The target was a DUF4440 domain-containing protein from Bacteroidota, possibly one domain of a longer chain. Its binding site combined helix, strand and loop, with acidic and amide side chains set among hydrophobic ones. The binder was a nanobody, numbered here sequentially along its chain rather than by an antibody convention. All structures and binding outcomes were computed from models, and none was measured.

Target sequence: MSSIILNEQKILDIENQLREAMQKSDVGILDQLLHDDLLFVLSDGEVITKEMDLETHRSGNLVLEEITSSIDSVKQIGENVVVTLSSKIKGKMLEQNFEGNFRYLRVWKMFDGQLKVIAGSCVAI

Starting nanobody, the first lead: QVQLQESGGGLVQPGGSLRLSCAASGTKVVYNLMGWYRQAPGKERELVASINFLGITVYAESVEGRFTISRDNVKNTLYLQMNSLKPEDTAMYYCRDMETKSWGQGTQVTVSS

Co-folded model of the target and the binder:
Amino acid sequence: MSSIILNEQKILDIENQLREAMQKSDVGILDQLLHDDLLFVLSDGEVITKEMDLETHRSGNLVLEEITSSIDSVKQIGENVVVTLSSKIKGKMLEQNFEGNFRYLRVWKMFDGQLKVIAGSCVAI
Amino acid sequence: QVQLQESGGGLVQPGGSLRLSCAASGTKVVYNLMGWYRQAPGKERELVASINFLGITVYAESVEGRFTISRDNVKNTLYLQMNSLKPEDTAMYYCRDMETKSWGQGTQVTVSS
């Protein structure tokens, strides 16, 4: 079976689209890439929803200036694709600079021909 | 309508610990850039620690390694764990919602033998 190999480039592309949408605070693209019932665990253990994530971008107070990512693994499990990646993030919230390094896990699932994130987590590294 | 209520201040010996709490209403601490500030007598308020939506923290150099900011979504509460306290940490400590520019009333921390 070669389906996951054929989908790996698509996963690289969709992860890049997500990264670019986050850097541009493109709420429209983020809304398309995130499932409505998404749950995400932040590095401090807090759980956030899609609505919470979109609102922080919509406010304009969070600016992600640099996101450098490297995919660590991609695993297809049925119609789900589990991705792990390492990211360095630099940005501002209001006037305050921040940076951090994180290991992410994201689960993508196909819905009507469109991949959406349904779950994820990150830890500080 | 943002209300911020600090608690947990007090008198403590050098080297001791305190945990400050800030109960919030009219705002969500997990959405906003939240911070702890302090003001010693005769000085201006200074940022001590902040935490943003992503959970990323920033600390003043004078407290890094000794203080830890955290939050609890369910209780809508911001915390400051203060360890290895020094006399120069003596100040009124304020919780701030940095997006709405709202302040709490403050809680006094005094580090003295």

## Design 1: L33→V

The CDR1 mutation L33→V was predicted to be damaging. Leucine had rested against target M93, L94 and Q96, whereas the valine design could not be placed with confidence. Valine is shorter and may have fallen short of that patch.

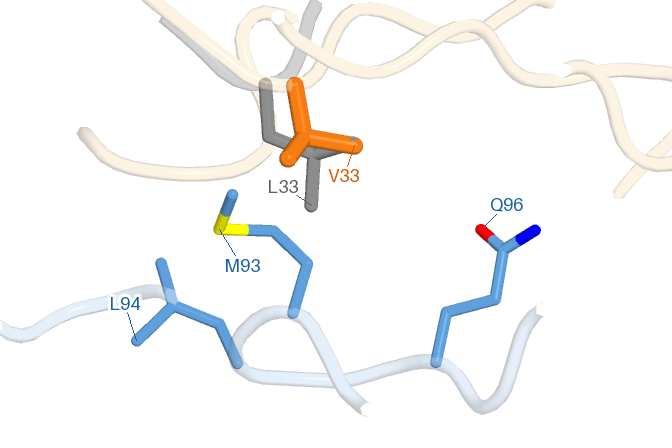
Binder L33→V beside target M93, L94 and Q96, with the old side chain gray, the new one orange and target residues blue. Here and below, any dashes link polar atoms that lie close in one sampled model; the text follows the consensus of the predictions, so the two can differ.

## Design 2: F53→Y

With F53→Y in CDR2, computed binding went down. The phenylalanine had lain against target I48, T56 and M93, and no reliable pose emerged for tyrosine. Burying an added hydroxyl in these largely nonpolar surroundings may have been costly.

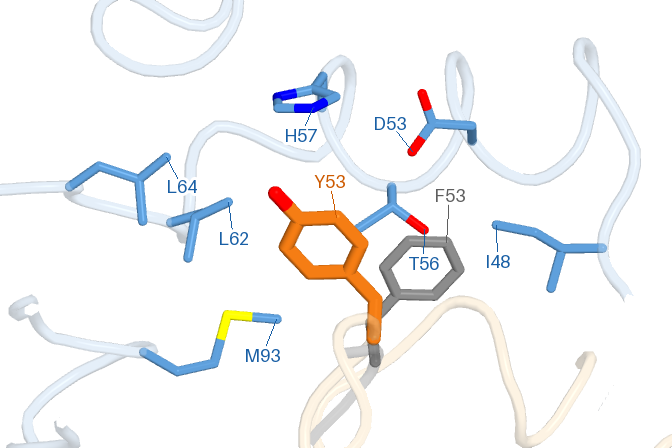
Binder F53→Y with target residues including I48, T56 and M93.

## Design 3: S50→M

S50→M in CDR2 made binding less likely, by the model. Serine had formed a hydrogen bond with target Q96. The bulkier methionine has no hydroxyl to do the same, a possible reason why its binding mode was uncertain.

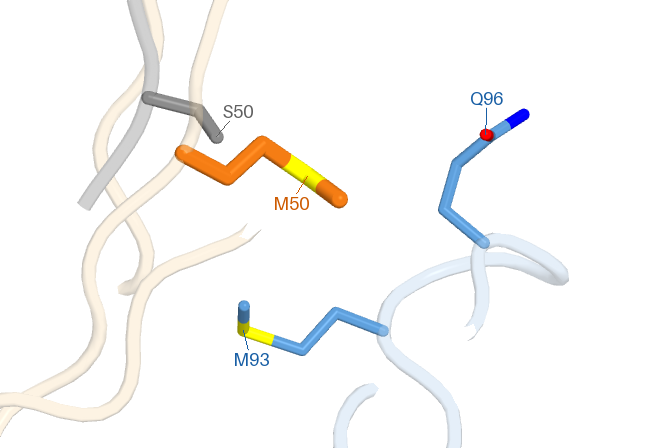
Binder S50→M near target M93 and Q96.

## Design 4: V30→I and F53→Y

Combining V30→I in CDR1 with F53→Y weakened predicted binding. Valine had touched target M52 and phenylalanine the neighboring I48, T56 and M93, but the new complex was unresolved. Since F53→Y was unfavorable alone, little could be concluded about isoleucine.

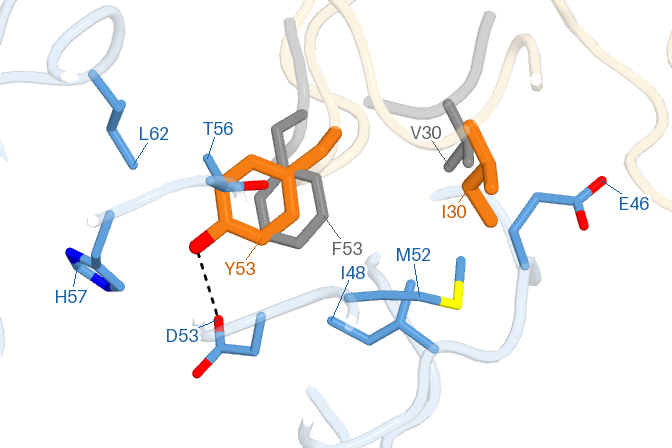
Binder V30→I and F53→Y with target residues including E46, I48, M52 and T56.

## Design 5: Y31→N and N52→D

Y31→N in CDR1 and N52→D in CDR2 were together predicted to be deleterious. Binder Y31 had contacted target M52, and binder N52 target M93. The model found no dependable arrangement for the variant. A small amide and a negative charge are both poor partners for methionine, so either could have been responsible.

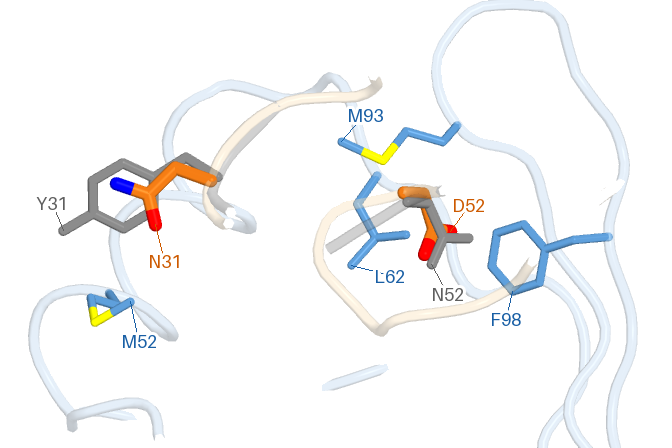
Binder Y31→N and N52→D, laid onto the earlier pose, near target M52, L62, M93 and F98.

## Design 6: Y31→F and M98→F

Computed binding fell with Y31→F plus the CDR3 mutation M98→F. The tyrosine had leaned on target M52, while the methionine only grazed target L94 and Q96. With no trustworthy pose afterward, the contacts did not explain the loss.

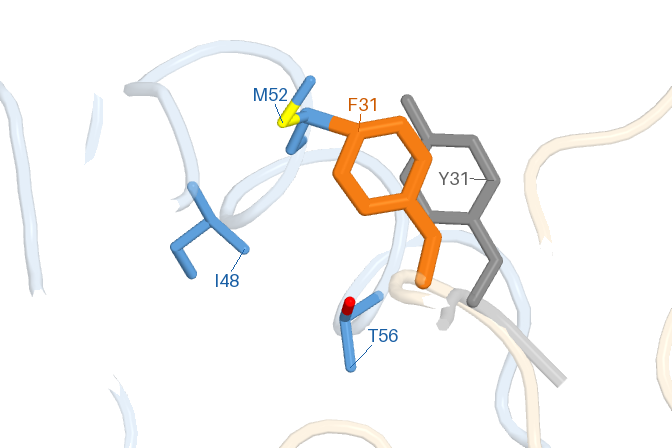
Binder Y31→F beside target I48, M52 and T56.

## Design 7: Y31→L

Y31→L was predicted to be advantageous. Leucine kept the contact with target M52, so an aromatic ring was evidently not required. A smaller aliphatic group may have fitted the methionine better, although the unchanged partner offered no direct explanation. This design became the current lead.

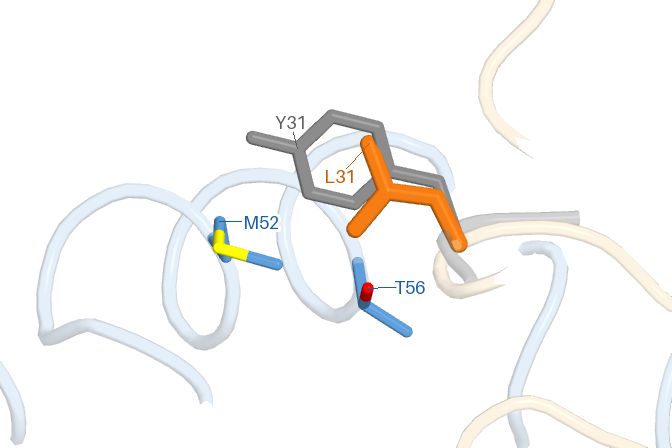
Binder Y31→L beside target M52 and T56.

## Design 8: V58→A

Predicted binding was much weaker after V58→A in CDR2. Valine had sat against target Q96, and the alanine design had no well-defined position on the target. Removing two methyl groups probably took away useful packing.

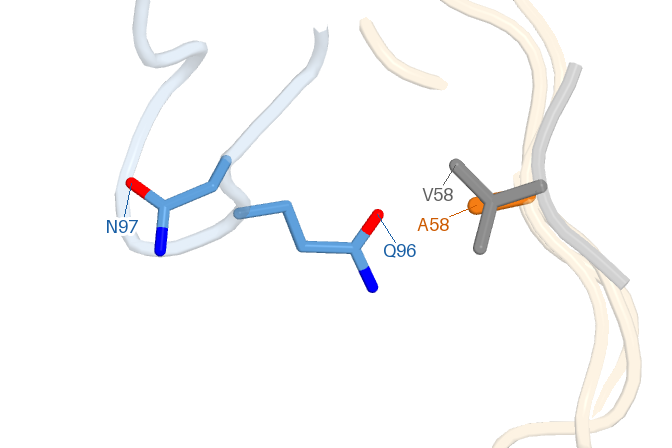
Binder V58→A near target Q96 and N97.

## Design 9: M98→L and E99→Y

The CDR3 pair M98→L and E99→Y was predicted to be damaging. Binder position 98 still brushed target L94 but no longer Q96. Glutamate had made a hydrogen bond to target N61 and touched L94, whereas tyrosine merely lay against N61. The lost bond was a plausible cause, though the mutations were not separated.

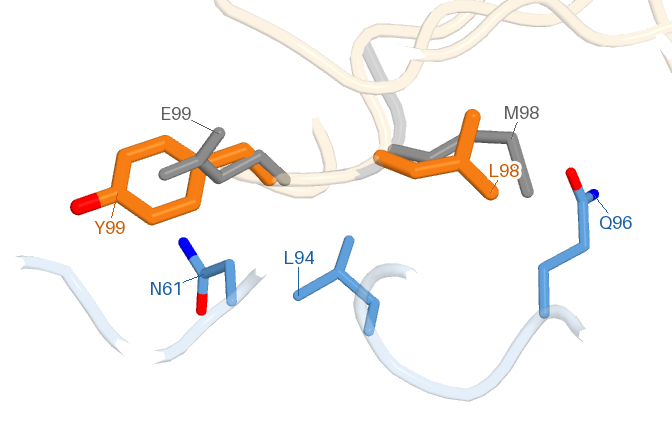
Binder M98→L and E99→Y with target N61, L94 and Q96.

## Design 10: F53→M

F53→M sent computed binding sharply down. The ring had bridged target I48, T56 and M93, and its replacement left the docking uncertain. In this lead's pose, a flexible chain may have been unable to fill the same space.

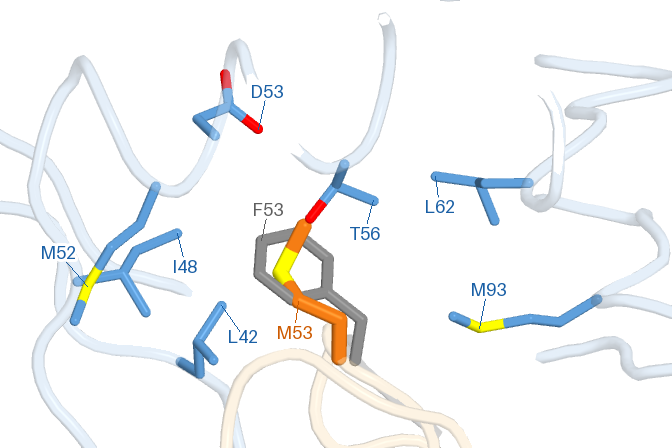
Binder F53→M with target residues including I48, T56 and M93.

## Design 11: L54→I and I56→L

With L54→I and I56→L in CDR2, the nanobody was far less likely to bind, by the model. Binder L54 had touched target F98 and made a backbone hydrogen bond to target S43, while binder I56 met target F98 and F102. No convincing pose survived. Exchanging these isomers preserves hydrophobicity, which suggested that branching mattered at one or both positions.

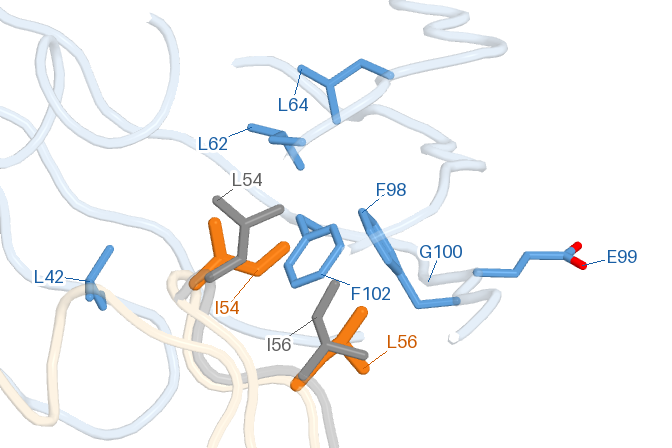
Binder L54→I and I56→L with target residues including L42, L62, F98 and F102.

## Design 12: V30→S

V30→S was predicted to be strongly deleterious. In the current lead, valine lay against target E46, and the serine design could not be reliably positioned. This particular pose may have depended on valine's nonpolar bulk.

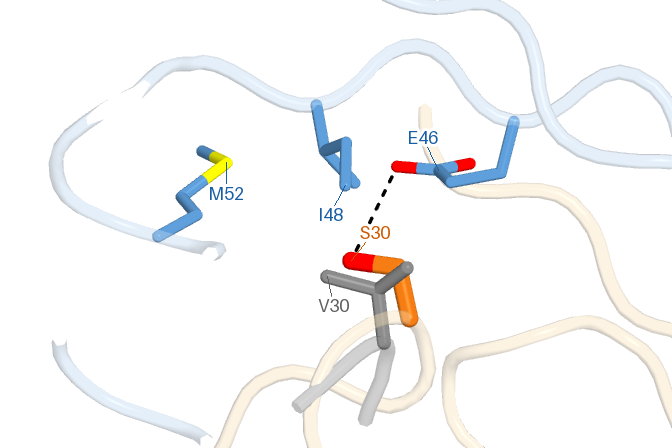
Binder V30→S near target E46, I48 and M52.

## Design 13: L54→Y and M98→V

L54→Y together with M98→V strengthened predicted binding. Position 54 gave up target S43 and F98. Its new ring settled against target L42, T56 and L62, and the tyrosine formed a hydrogen bond to target D53. Valine made firmer contact with target L94 than methionine had. Tyrosine suits a hydrophobic patch bordered by an acid, but the gain belonged to the pair.

The pose also shifted. Binder L31 reached target E46, binder L33 moved from target Q96 to N61, and framework L47 met target L94. Binder S50 lost its bond to target Q96, and binder F53 left target M93. Both mutations were carried into the new lead.

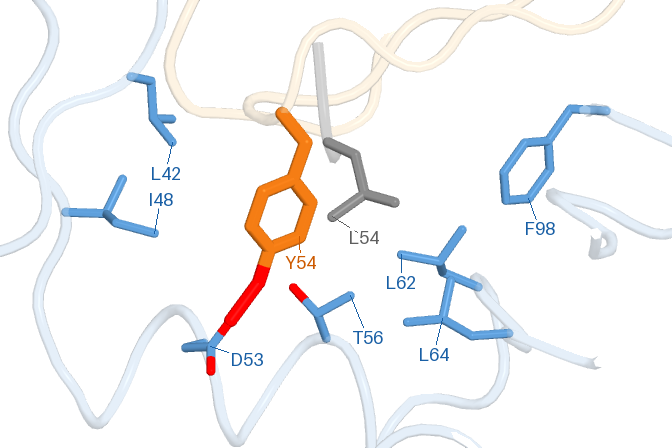
Binder L54→Y with target residues including L42, D53, T56 and L62.

## Design 14: F53→M and V58→I

F53→M with V58→I was predicted to be neutral. Methionine retained target L42 and I48 but lost M52. Isoleucine retained target M93 and Q96 but lost F98, while binder I56 gained target F102. The shifted pose may have relied less on the ring at position 53 than in design 10, or isoleucine may have compensated. The current lead was unchanged.

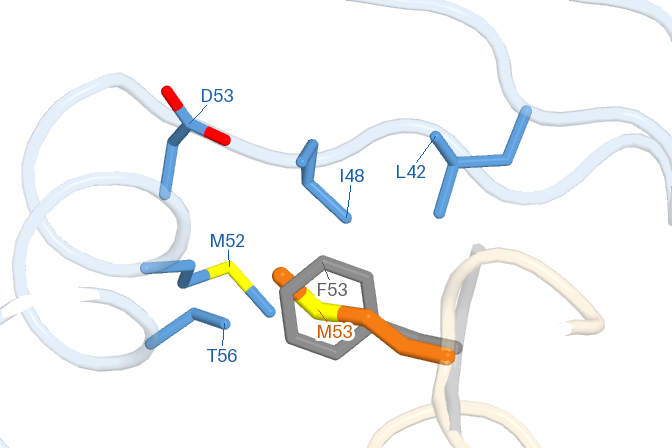
Binder F53→M with target residues including L42, I48 and M52.

## Design 15: L31→I

Computed binding dropped with L31→I. Isoleucine kept target M52 but lost E46, and the nanobody moved. Binder L33 and S50 returned to target Q96, and framework Y37 gained a hydrogen bond to target E95. Meanwhile, binder L33, L47 and F53 parted from target N61, L94 and L42, respectively. Branching nearer the backbone apparently favored a different seating, whose new hydrogen bonds did not make up the difference.

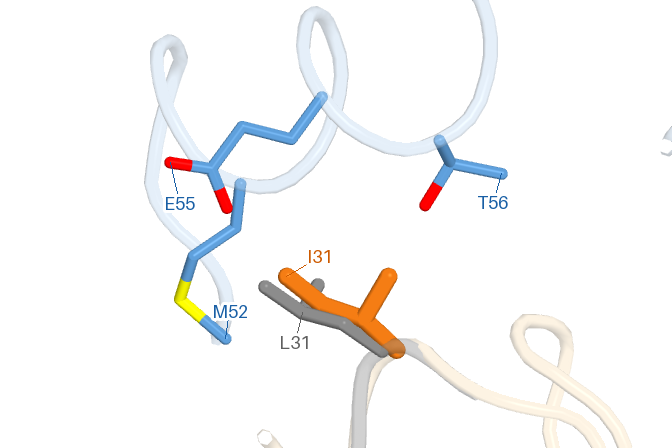
Binder L31→I near target M52, E55 and T56, with the old binder laid onto the new pose.

## Design 16: V30→S

V30→S, now on the lead carrying Y54 and V98, made predicted binding much stronger. Serine preserved valine's contact with target E46 and added a hydrogen bond to it. Framework N73 switched its own hydrogen bond from target E46 to D44.

A hydroxyl is a natural partner for a carboxylate, yet the same mutation had been very unfavorable in design 12. The intervening change of pose probably supplied the geometry that serine needed. This design became the current lead.

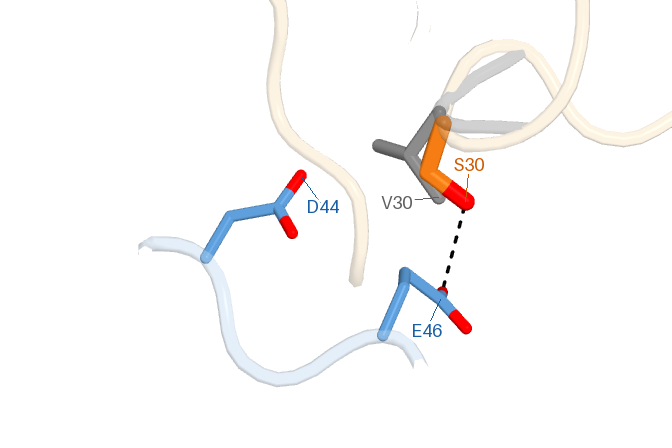
Binder V30→S beside target D44 and E46.

## Design 17: I51→V

I51→V in CDR2 was predicted to be tolerated, with essentially no change. Both side chains only skimmed target M93, so the missing carbon probably contributed little. The lead kept isoleucine.

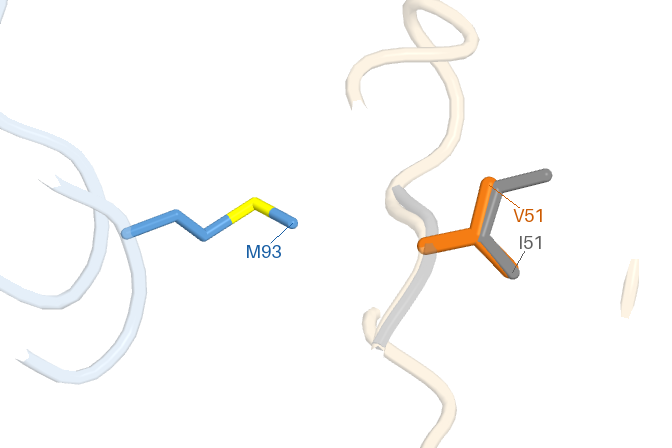
Binder I51→V near target M93.

## Design 18: G55→E

Computed binding held level with G55→E in CDR2. Glycine had no persistent target contact. Glutamate gained a hydrogen bond to target S43 but brought its negative charge close to target D44, and the two effects may have canceled. The mutation was not kept.

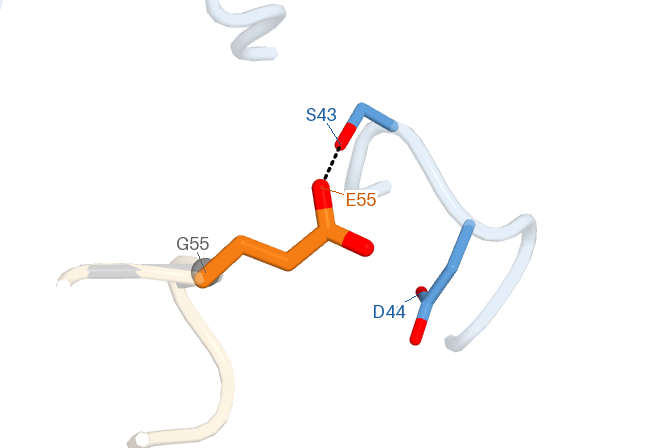
Binder G55→E beside target S43 and D44.

## Design 19: Y54→H

Y54→H was predicted to be deleterious. Tyrosine had nestled among target L42, I48, T56 and L62 while bonding to D53. Histidine made only glancing contact with L42, I48 and D53. Its smaller, more polar ring seemed unable both to fill the patch and to reach the acid.

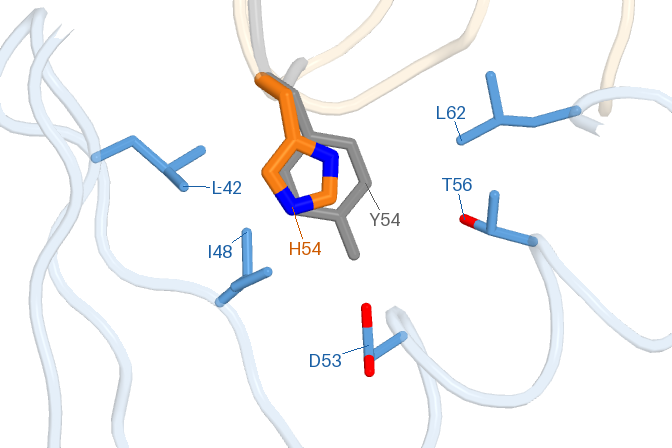
Binder Y54→H with target L42, I48, D53, T56 and L62.

## What the target asked of a binder

The best design overall was design 16, carrying V30→S, Y31→L, L54→Y and M98→V. Its interface was modeled with confidence, and its predicted binding was far stronger than that of the starting nanobody.

Final sequence: QVQLQESGGGLVQPGGSLRLSCAASGTKVSLNLMGWYRQAPGKERELVASINFYGITVYAESVEGRFTISRDNVKNTLYLQMNSLKPEDTAMYYCRDVETKSWGQGTQVTVSS

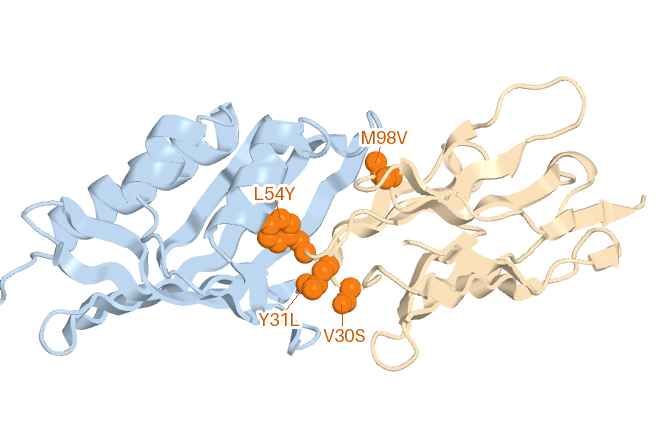
The final complex, with the target pale blue, the binder pale orange and side chains that differ from the start shown as orange spheres.

The predictions favored a hydrophobic CDR2 face with a well-placed hydroxyl. Binder Y54 covered target L42, I48, T56 and L62 and bonded to D53, with binder F53 alongside on L42 and I48. Binder I56 and V58 covered target M93 and F98. Aliphatic side chains suited the flanks: leucine at binder position 31 against target M52, and binder L33, L47 and V98 around target L94.

At the acidic edge, the model favored hydrogen-bond donors and positive charges. Binder S30 and K28 engaged target E46, while binder N73 and R71 engaged target D44. Of these positions only 30 was varied, and serine helped only after the pose had shifted.

The predictions argued against shortening binder L33 or V58, and against tyrosine at 53, histidine at 54, isoleucine at 31 or methionine at 50, each in the lead where it was tried. An added acid near target D44 brought no net gain. Overall, they favored side chains matched in shape as well as chemistry, and judged afresh whenever the pose moved.